Researcher: The target is the flagellar protein FliT from Dechloromonas agitata. What is the site like?

Modeller: It is mostly helical, with hydrophobic patches bordered by charged side chains. Nothing here comes from an experiment: the structures and all effects on binding are model predictions.

Researcher: The target sequence is: MTPLALAREAACLSEEMVKLAHAQAWETLAETERRRAAVLARLSLDGLSDSATPEFVDLLKQIQRCDSDVRSHVEPWMASVKTLLAGLQSSTKPK

The starting design, an 80-residue minibinder, is: SLSKEEQEALKKLEEIKKRFKSNSKEAKEAIEKFADALFDPKKLPPEYGSSPEIKELIEGLKAAMIAYAGLRTPEEFLEQ

Predicted starting complex, target first:
Amino acid sequence: MTPLALAREAACLSEEMVKLAHAQAWETLAETERRRAAVLARLSLDGLSDSATPEFVDLLKQIQRCDSDVRSHVEPWMASVKTLLAGLQSSTKPK
Amino acid sequence: SLSKEEQEALKKLEEIKKRFKSNSKEAKEAIEKFADALFDPKKLPPEYGSSPEIKELIEGLKAAMIAYAGLRTPEEFLEQ
């Protein structure tokens, strides 16, 4: 596959990850992230034409924006759950 | 020579490949052990230790942590 085709696939998976994070579908999100990681592992600049370079760069930027968006859902949720469970373990007074 | 945009993309690509390698079986096992230690049912009040809702929450947390690790460097992940 070309670098551009791999980047497009990774970006597609990244957009799916955003939807899964929004829906709190964490197990499916983890599976989708694993599939994306396999695609990203194959990604390189080898064979990238000058004419394809602007789109390739834009796709990498899209992937990074999707990562930030996924984190914006995951981080607050994980923080809330960690706080709740820690409180249950150390607290003797439910509120 | 490479444009500023291409240089930035190369740096991001290198970061991604570093994260992929660092999210090995060992990293996933470390995440699961960390979560198990933090959320041991024996450490929860008895009314919550067998709760289906709490169990689902713990499993969701494990899955979220695994997905999250793939978005960060190993150093960033371990800081939490």
């Amino acid at each position: 596959m070309t670098p551009l085709a791999l980047a497009r696939e990774a970006a597609c998976l990244s957009e799916e990850m955003v939807k899964l994070a929004h829906a709190q579908a964490w197990e499916t999100l983890a599976e989708t992230e694993r599939r994306r990681a396999a695609v990203l592992a194959r990604l390189s600049l080898d064979g990238l034409s000058d004419s394809a370079t602007p789109e390739f760069v834009d796709l990498l930027k899209q992937i990074q924006r999707c990562d930030s968006d996924v984190r914006s859902h995951v981080e607050p949720w994980m923080a809330s759950v960690k706080t709740l469970l820690a409180g249950l373990q150390s607290s003797t007074k439910p509120k | 020579s490479l444009s500023k945009e291409e240089q930035e993309a190369l740096k991001k690509l290198e970061e991604i490949k570093k994260r992929f390698k660092s999210n090995s079986k060992e990293a996933k096992e470390a995440i699961e052990k960390f979560a198990d230690a933090l959320f041991d049912p024996k450490k929860l009040p008895p009314e919550y230790g067998s709760s289906p809702e709490i169990k689902e929450l713990i499993e969701g947390l494990k899955a979220a942590m695994i997905a999250y690790a793939g978005l960060r460097t190993p150093e960033e992940f371990l800081e939490q």

What does F20M/L44I do to this baseline?

Modeller: The score is essentially unchanged. Binder M20 settles against target L40 and A41, where the phenylalanine only grazed A37. Binder I44 gives up the leucine's contact with target L88 and Q89 and just brushes L85. Gain and loss may cancel, and neither replacement is kept.

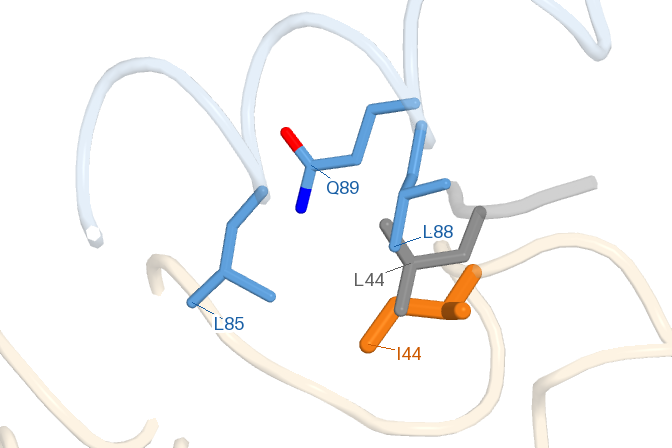
L44I beside target L85, L88 and Q89, with the old side chain gray, the new one orange and target residues blue. Here and below, any dashes link polar atoms that lie close in one sampled model; the text counts only contacts that most of the models share.

Researcher: What about R19I/A30E/F34L?

Modeller: It is strongly disfavored by the calculation, and no reliable complex emerges. Isoleucine cannot replace binder R19's salt bridge to target D67. Binder A30 and F34 have no steady target contact, so replacing them might instead disturb the fold.

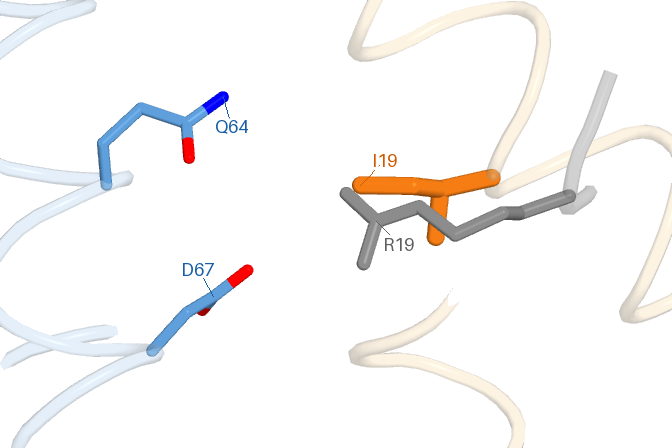
R19I with target Q64 and D67.

Researcher: And L13K/A64N?

Modeller: Predicted binding is much weaker, with the binder's placement uncertain. Binder L13 rests on target L43 and S44, and binder A64 on target W26, W77 and M78. Polar replacements probably fit these largely greasy surroundings poorly.

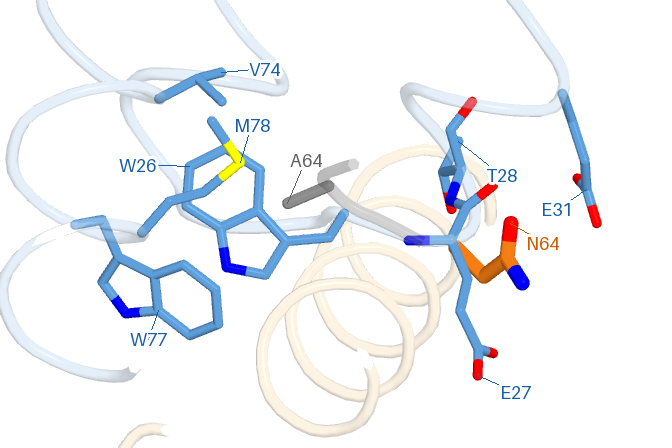
A64N, laid onto the earlier design's pose, with target W26, W77 and M78.

Researcher: How does E6P/A9L/L71A fare?

Modeller: It is far inferior by the score, and its docking is unreliable. Binder E6 and A9 only skim the target, but proline can disrupt their helix and leucine needs more room. Alanine at binder 71 shortens a side chain lying against target D67, V70 and R71. Any of these could be responsible.

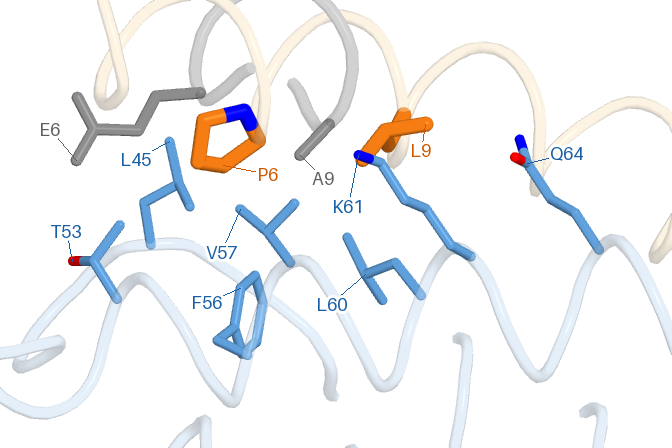
E6P and A9L near target T53, V57 and L60.

Researcher: What happens with L38H/Y68E?

Modeller: The pair is predicted to bind more tightly and becomes the baseline. Binder 38 keeps its backbone hydrogen bond to target Q89. At binder 68, glutamate trades the tyrosine's hydrogen bond to target E75 for a salt bridge with target R71, still touching V74, E75 and M78. The bridge may outweigh repulsion from E75, though the trial does not separate the replacements.

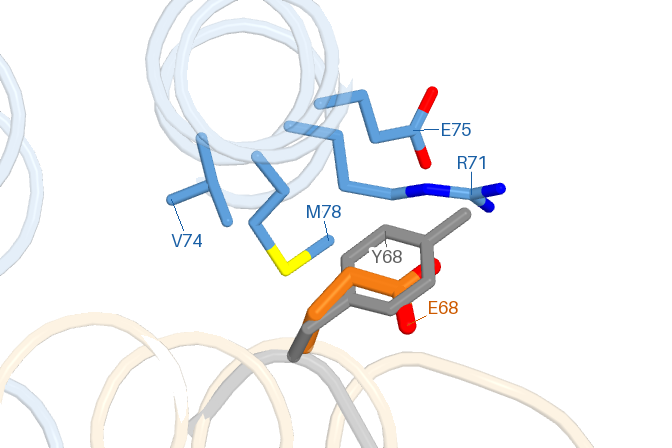
Y68E among target R71, V74, E75 and M78.

Researcher: What does L10K/K17R/N23S do?

Modeller: The predicted effect is about neutral, so the baseline stays. Binder K10 touches target L45 as the leucine did. Binder R17 keeps the hydrogen bond to the target backbone at L43 but loses the one at A41, and binder S23 gives up the asparagine's bond to target E33. Those bonds appear dispensable here.

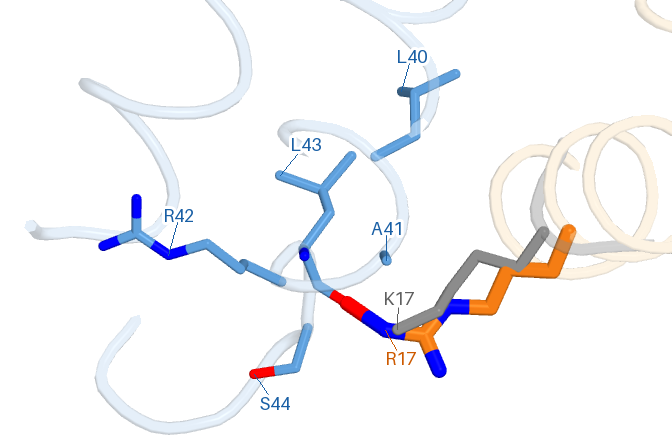
K17R beside target A41 and L43.

Researcher: And G60A/A63E/A67G?

Modeller: This is predicted to impair binding severely, leaving no trustworthy arrangement. Binder G60 and A63 face target W26 and E27, so larger residues may crowd them, and a glutamate could repel E27. Glycine at binder 67 removes the methyl group touching target L29 and A30, and may loosen the helix.

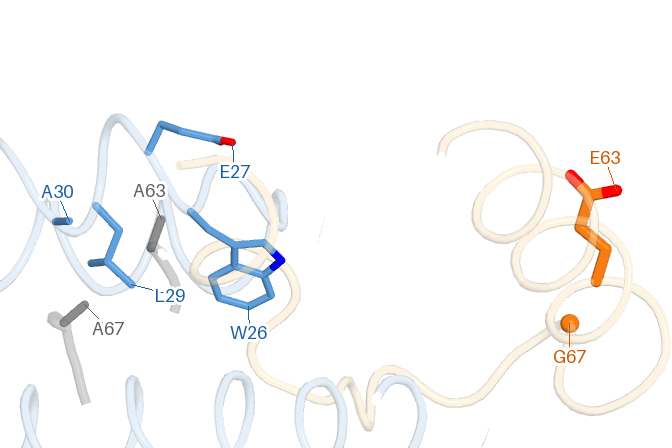
A63E and A67G, laid onto the earlier design's pose, with target W26, E27, L29 and A30.

Researcher: How about I16V/F39A/L71W?

Modeller: The calculation heavily disfavors it and cannot place the binder with confidence. It trims binder I16, which meets target L40, L60, I63 and Q64, and removes binder F39's ring from target K82 and L85. Lost hydrophobic contact may matter, as may the bulk of tryptophan at binder 71.

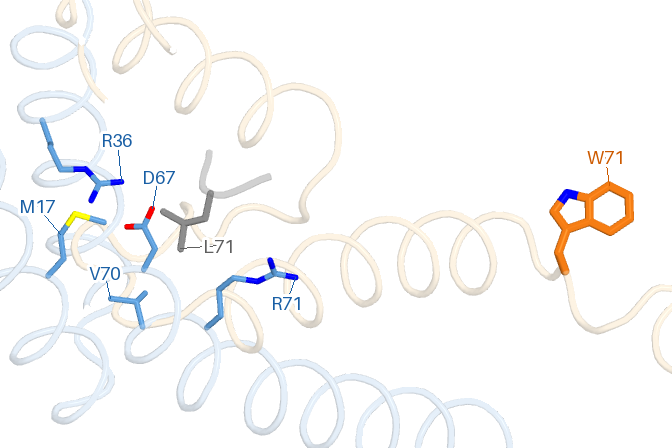
L71W, laid onto the earlier design's pose, with target D67, V70 and R71.

Researcher: What comes of E8P/L61R/L71D?

Modeller: The predicted effect is strongly negative, with no dependable binding mode. Proline cannot keep binder E8's salt bridge to target K61. Binder L61, nestled among target W77, M78, V81 and K82, becomes positive beside that lysine, while binder 71 turns negative beside target D67. Each is a plausible liability.

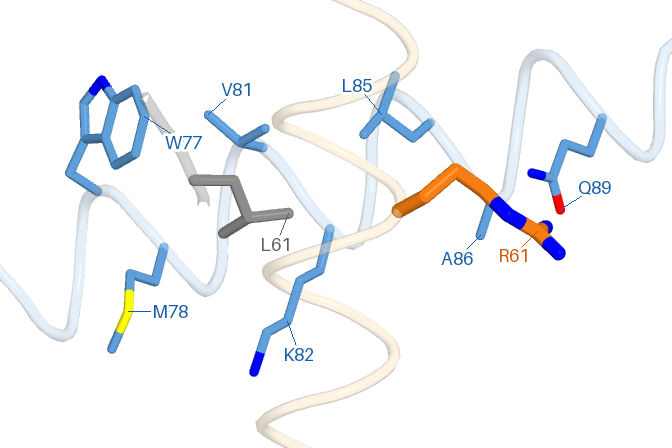
L61R, laid onto the earlier design's pose, with target W77, M78, V81 and K82.

Researcher: And Y48N/A67V?

Modeller: It is predicted to bind far more weakly, and the docking is again uncertain. Asparagine removes binder Y48's ring from target L88. Valine at binder 67, facing target L29 and A30, branches close to the backbone and suits helices less well than alanine. Either could contribute.

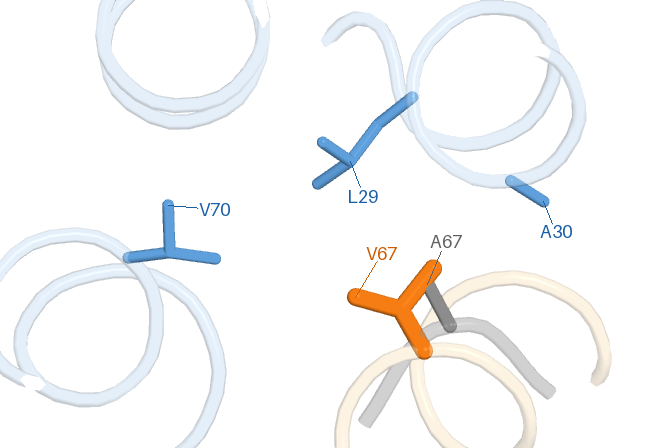
A67V with target L29, A30 and V70.

Researcher: What about N23S/F39Y/E59K?

Modeller: This is superior by the score, and all three carry forward. Binder K59 forms a salt bridge with target E27, which the like-charged glutamate only grazed. Binder Y39 preserves the ring's contact with target K82 and L85. Binder S23 lets go of target E33 and R34, while binder K28 pairs with E33. Better charge matching is a likely explanation, but no replacement is isolated.

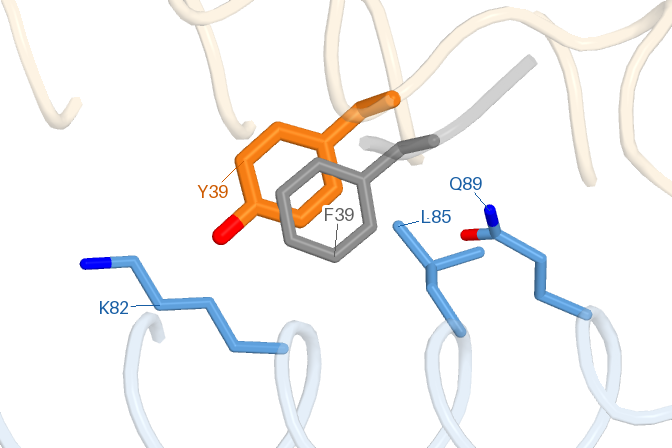
F39Y beside target K82, L85 and Q89.

Researcher: How does F20I/Y39M compare?

Modeller: The calculation disfavors it. Binder 20 shifts from target A37 and A41 to L40, and binder M39 has no steady contact where the tyrosine lay against target K82 and L85. A flat ring may cover that surface better than a flexible chain.

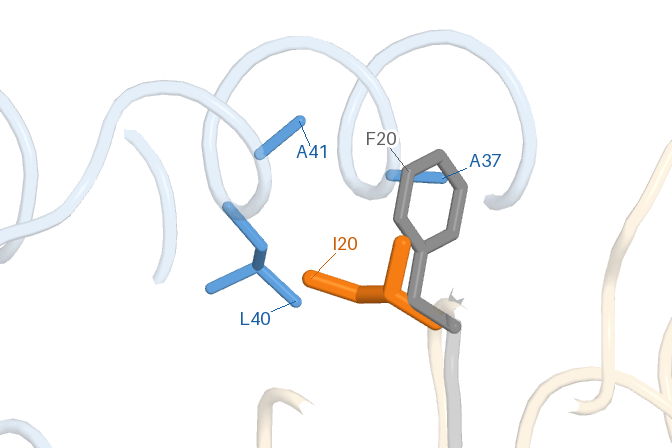
F20I with target A37, L40 and A41.

Researcher: And A63Q/A64I?

Modeller: The predicted effect is large and negative. Both keep their old neighbours, with binder Q63 also reaching target A30 and binder I64 reaching target V74. However, binder L61 loses target W77, and binder M65 loses target M78. The added bulk may prop the helix away from the target.

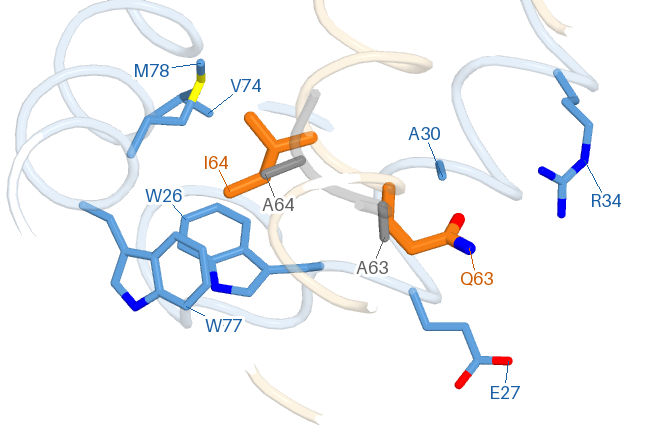
A63Q and A64I with target W26, A30, V74, W77 and M78.

Researcher: What does R19M/L61Y give?

Modeller: Binding is predicted to be much weaker. Binder M19 loses the arginine's contact with target D67, only marginal in this baseline. Binder Y61 meets the same target residues as the leucine, but binder Y39 loses target K82 and binder E68 loses target M78. The ring may displace its neighbours, though new hydrogen bonds elsewhere leave the size of the drop poorly explained.

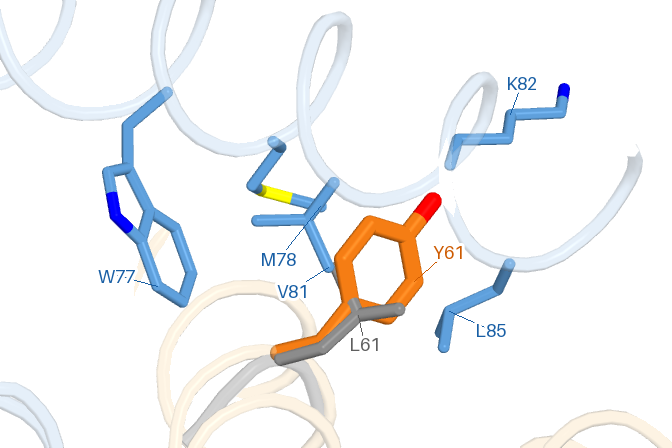
L61Y among target W77, M78, V81, K82 and L85.

Researcher: And F20I/A67M?

Modeller: It is about level by the score and is not kept. Binder I20 again moves to target L40. Binder M67 retains target L29 and A30 and extends to E33, V70 and V74, so an unbranched, helix-friendly chain seems to fit. This also points toward Y39M in the earlier F20I loss, unless M67 is compensating here.

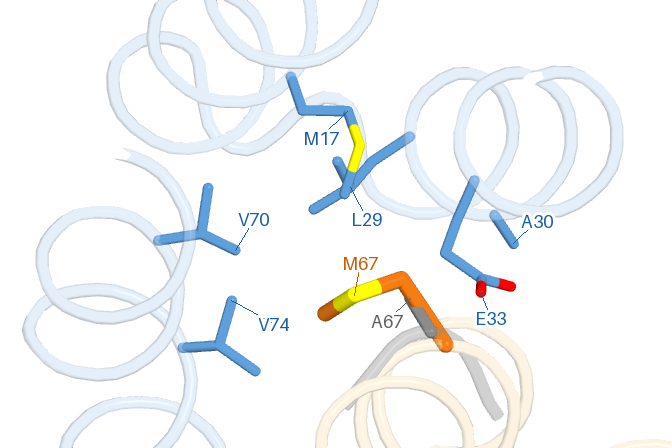
A67M with target L29, A30, E33, V70 and V74.

Researcher: How about F20Y/L71Y?

Modeller: These are predicted to impair binding. Binder Y20 keeps target A37 but loses A41. Binder Y71 has the leucine's partners, target D67, V70 and R71, yet nearby binder E68 loses target V74 and E75. The larger ring may nudge that helix out of place.

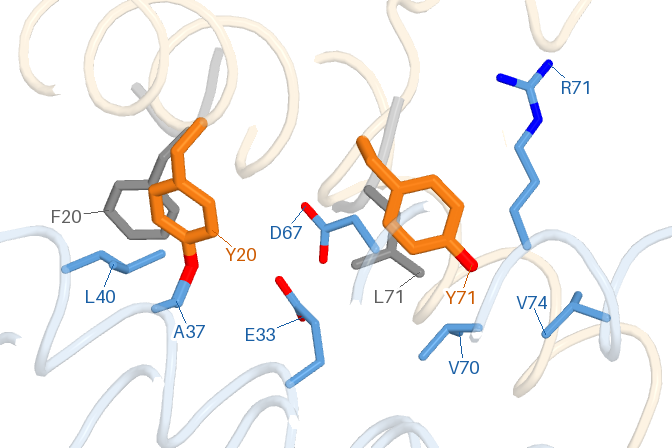
F20Y and L71Y with target A37, D67, V70 and R71.

Researcher: What about E5K/L10K/A64E?

Modeller: The calculation strongly disfavors it and finds no convincing complex. Binder E5 only brushes target P54 and V57, and L10K appeared in a neutral trial. Suspicion therefore falls on binder 64, where glutamate would bury a charge against target W26, W77 and M78.

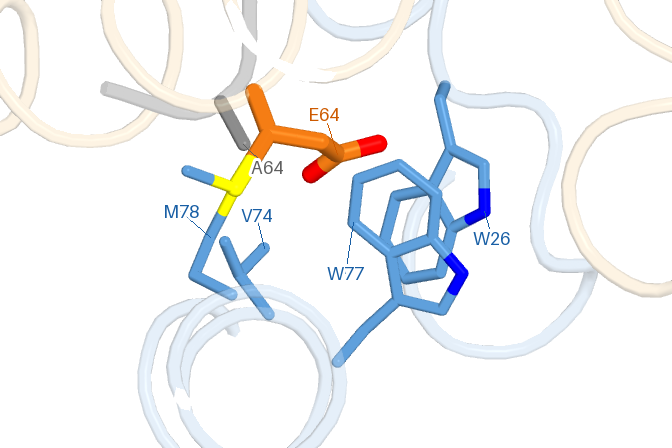
A64E with target W26, V74, W77 and M78.

Researcher: And K12L/F20T?

Modeller: The pair is predicted to improve binding and becomes the baseline. Binder L12 lies against target L60 and K61, where the lysine only skimmed Q64, and binder I16 regains target I63 and Q64. Binder T20 keeps just a light touch on target A37 and L40. Leucine plausibly extends the hydrophobic face and removes a positive charge near target K61, though the threonine may also help.

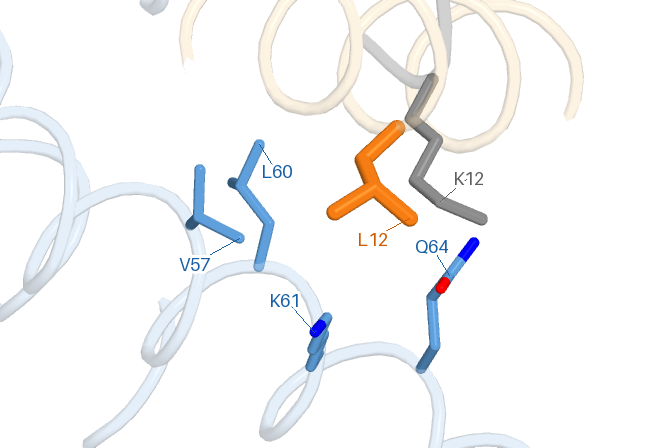
K12L with target V57, L60, K61 and Q64.

Researcher: Which design is best overall?

Modeller: That one, carrying K12L/F20T/N23S/L38H/F39Y/E59K/Y68E. It is far superior to the start by the score, and its interface is predicted with confidence.

Its sequence is: SLSKEEQEALKLLEEIKKRTKSSSKEAKEAIEKFADAHYDPKKLPPEYGSSPEIKELIKGLKAAMIAEAGLRTPEEFLEQ

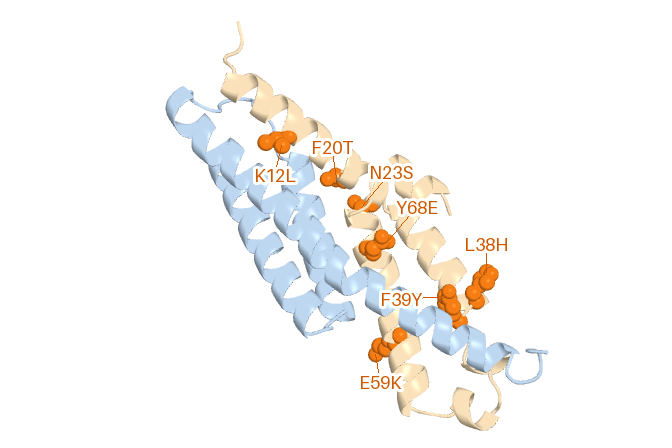
The final complex, with the target pale blue, the binder pale orange and side chains that differ from the start as orange spheres.

Researcher: So what does this target want from a binder?

Modeller: The predictions favor two hydrophobic faces, though every trial combines replacements, so single-position preferences are inferences. On the first helix, binder L12, L13 and I16 cover the target around L40, L43 and L60. On the fourth, leucines at binder 61 and 71 flank alanines at 63 and 64, which sit close against target W26. Binder 67 appears to accept alanine or methionine. Rings at binder 39 and 48 cover target L85 and L88, while binder 20 seems not to need one.

Around these, the predictions favor opposite charges: binder E8 with target K61, binder R19 with target D67, binder K28 with target E33, binder K59 with target E27, and binder E68 with target R71. They argue against charge or extra bulk at binder 61, 63, 64 and 71, against stripping away hydrophobic anchors, and against proline or new glycine in the contacting helices.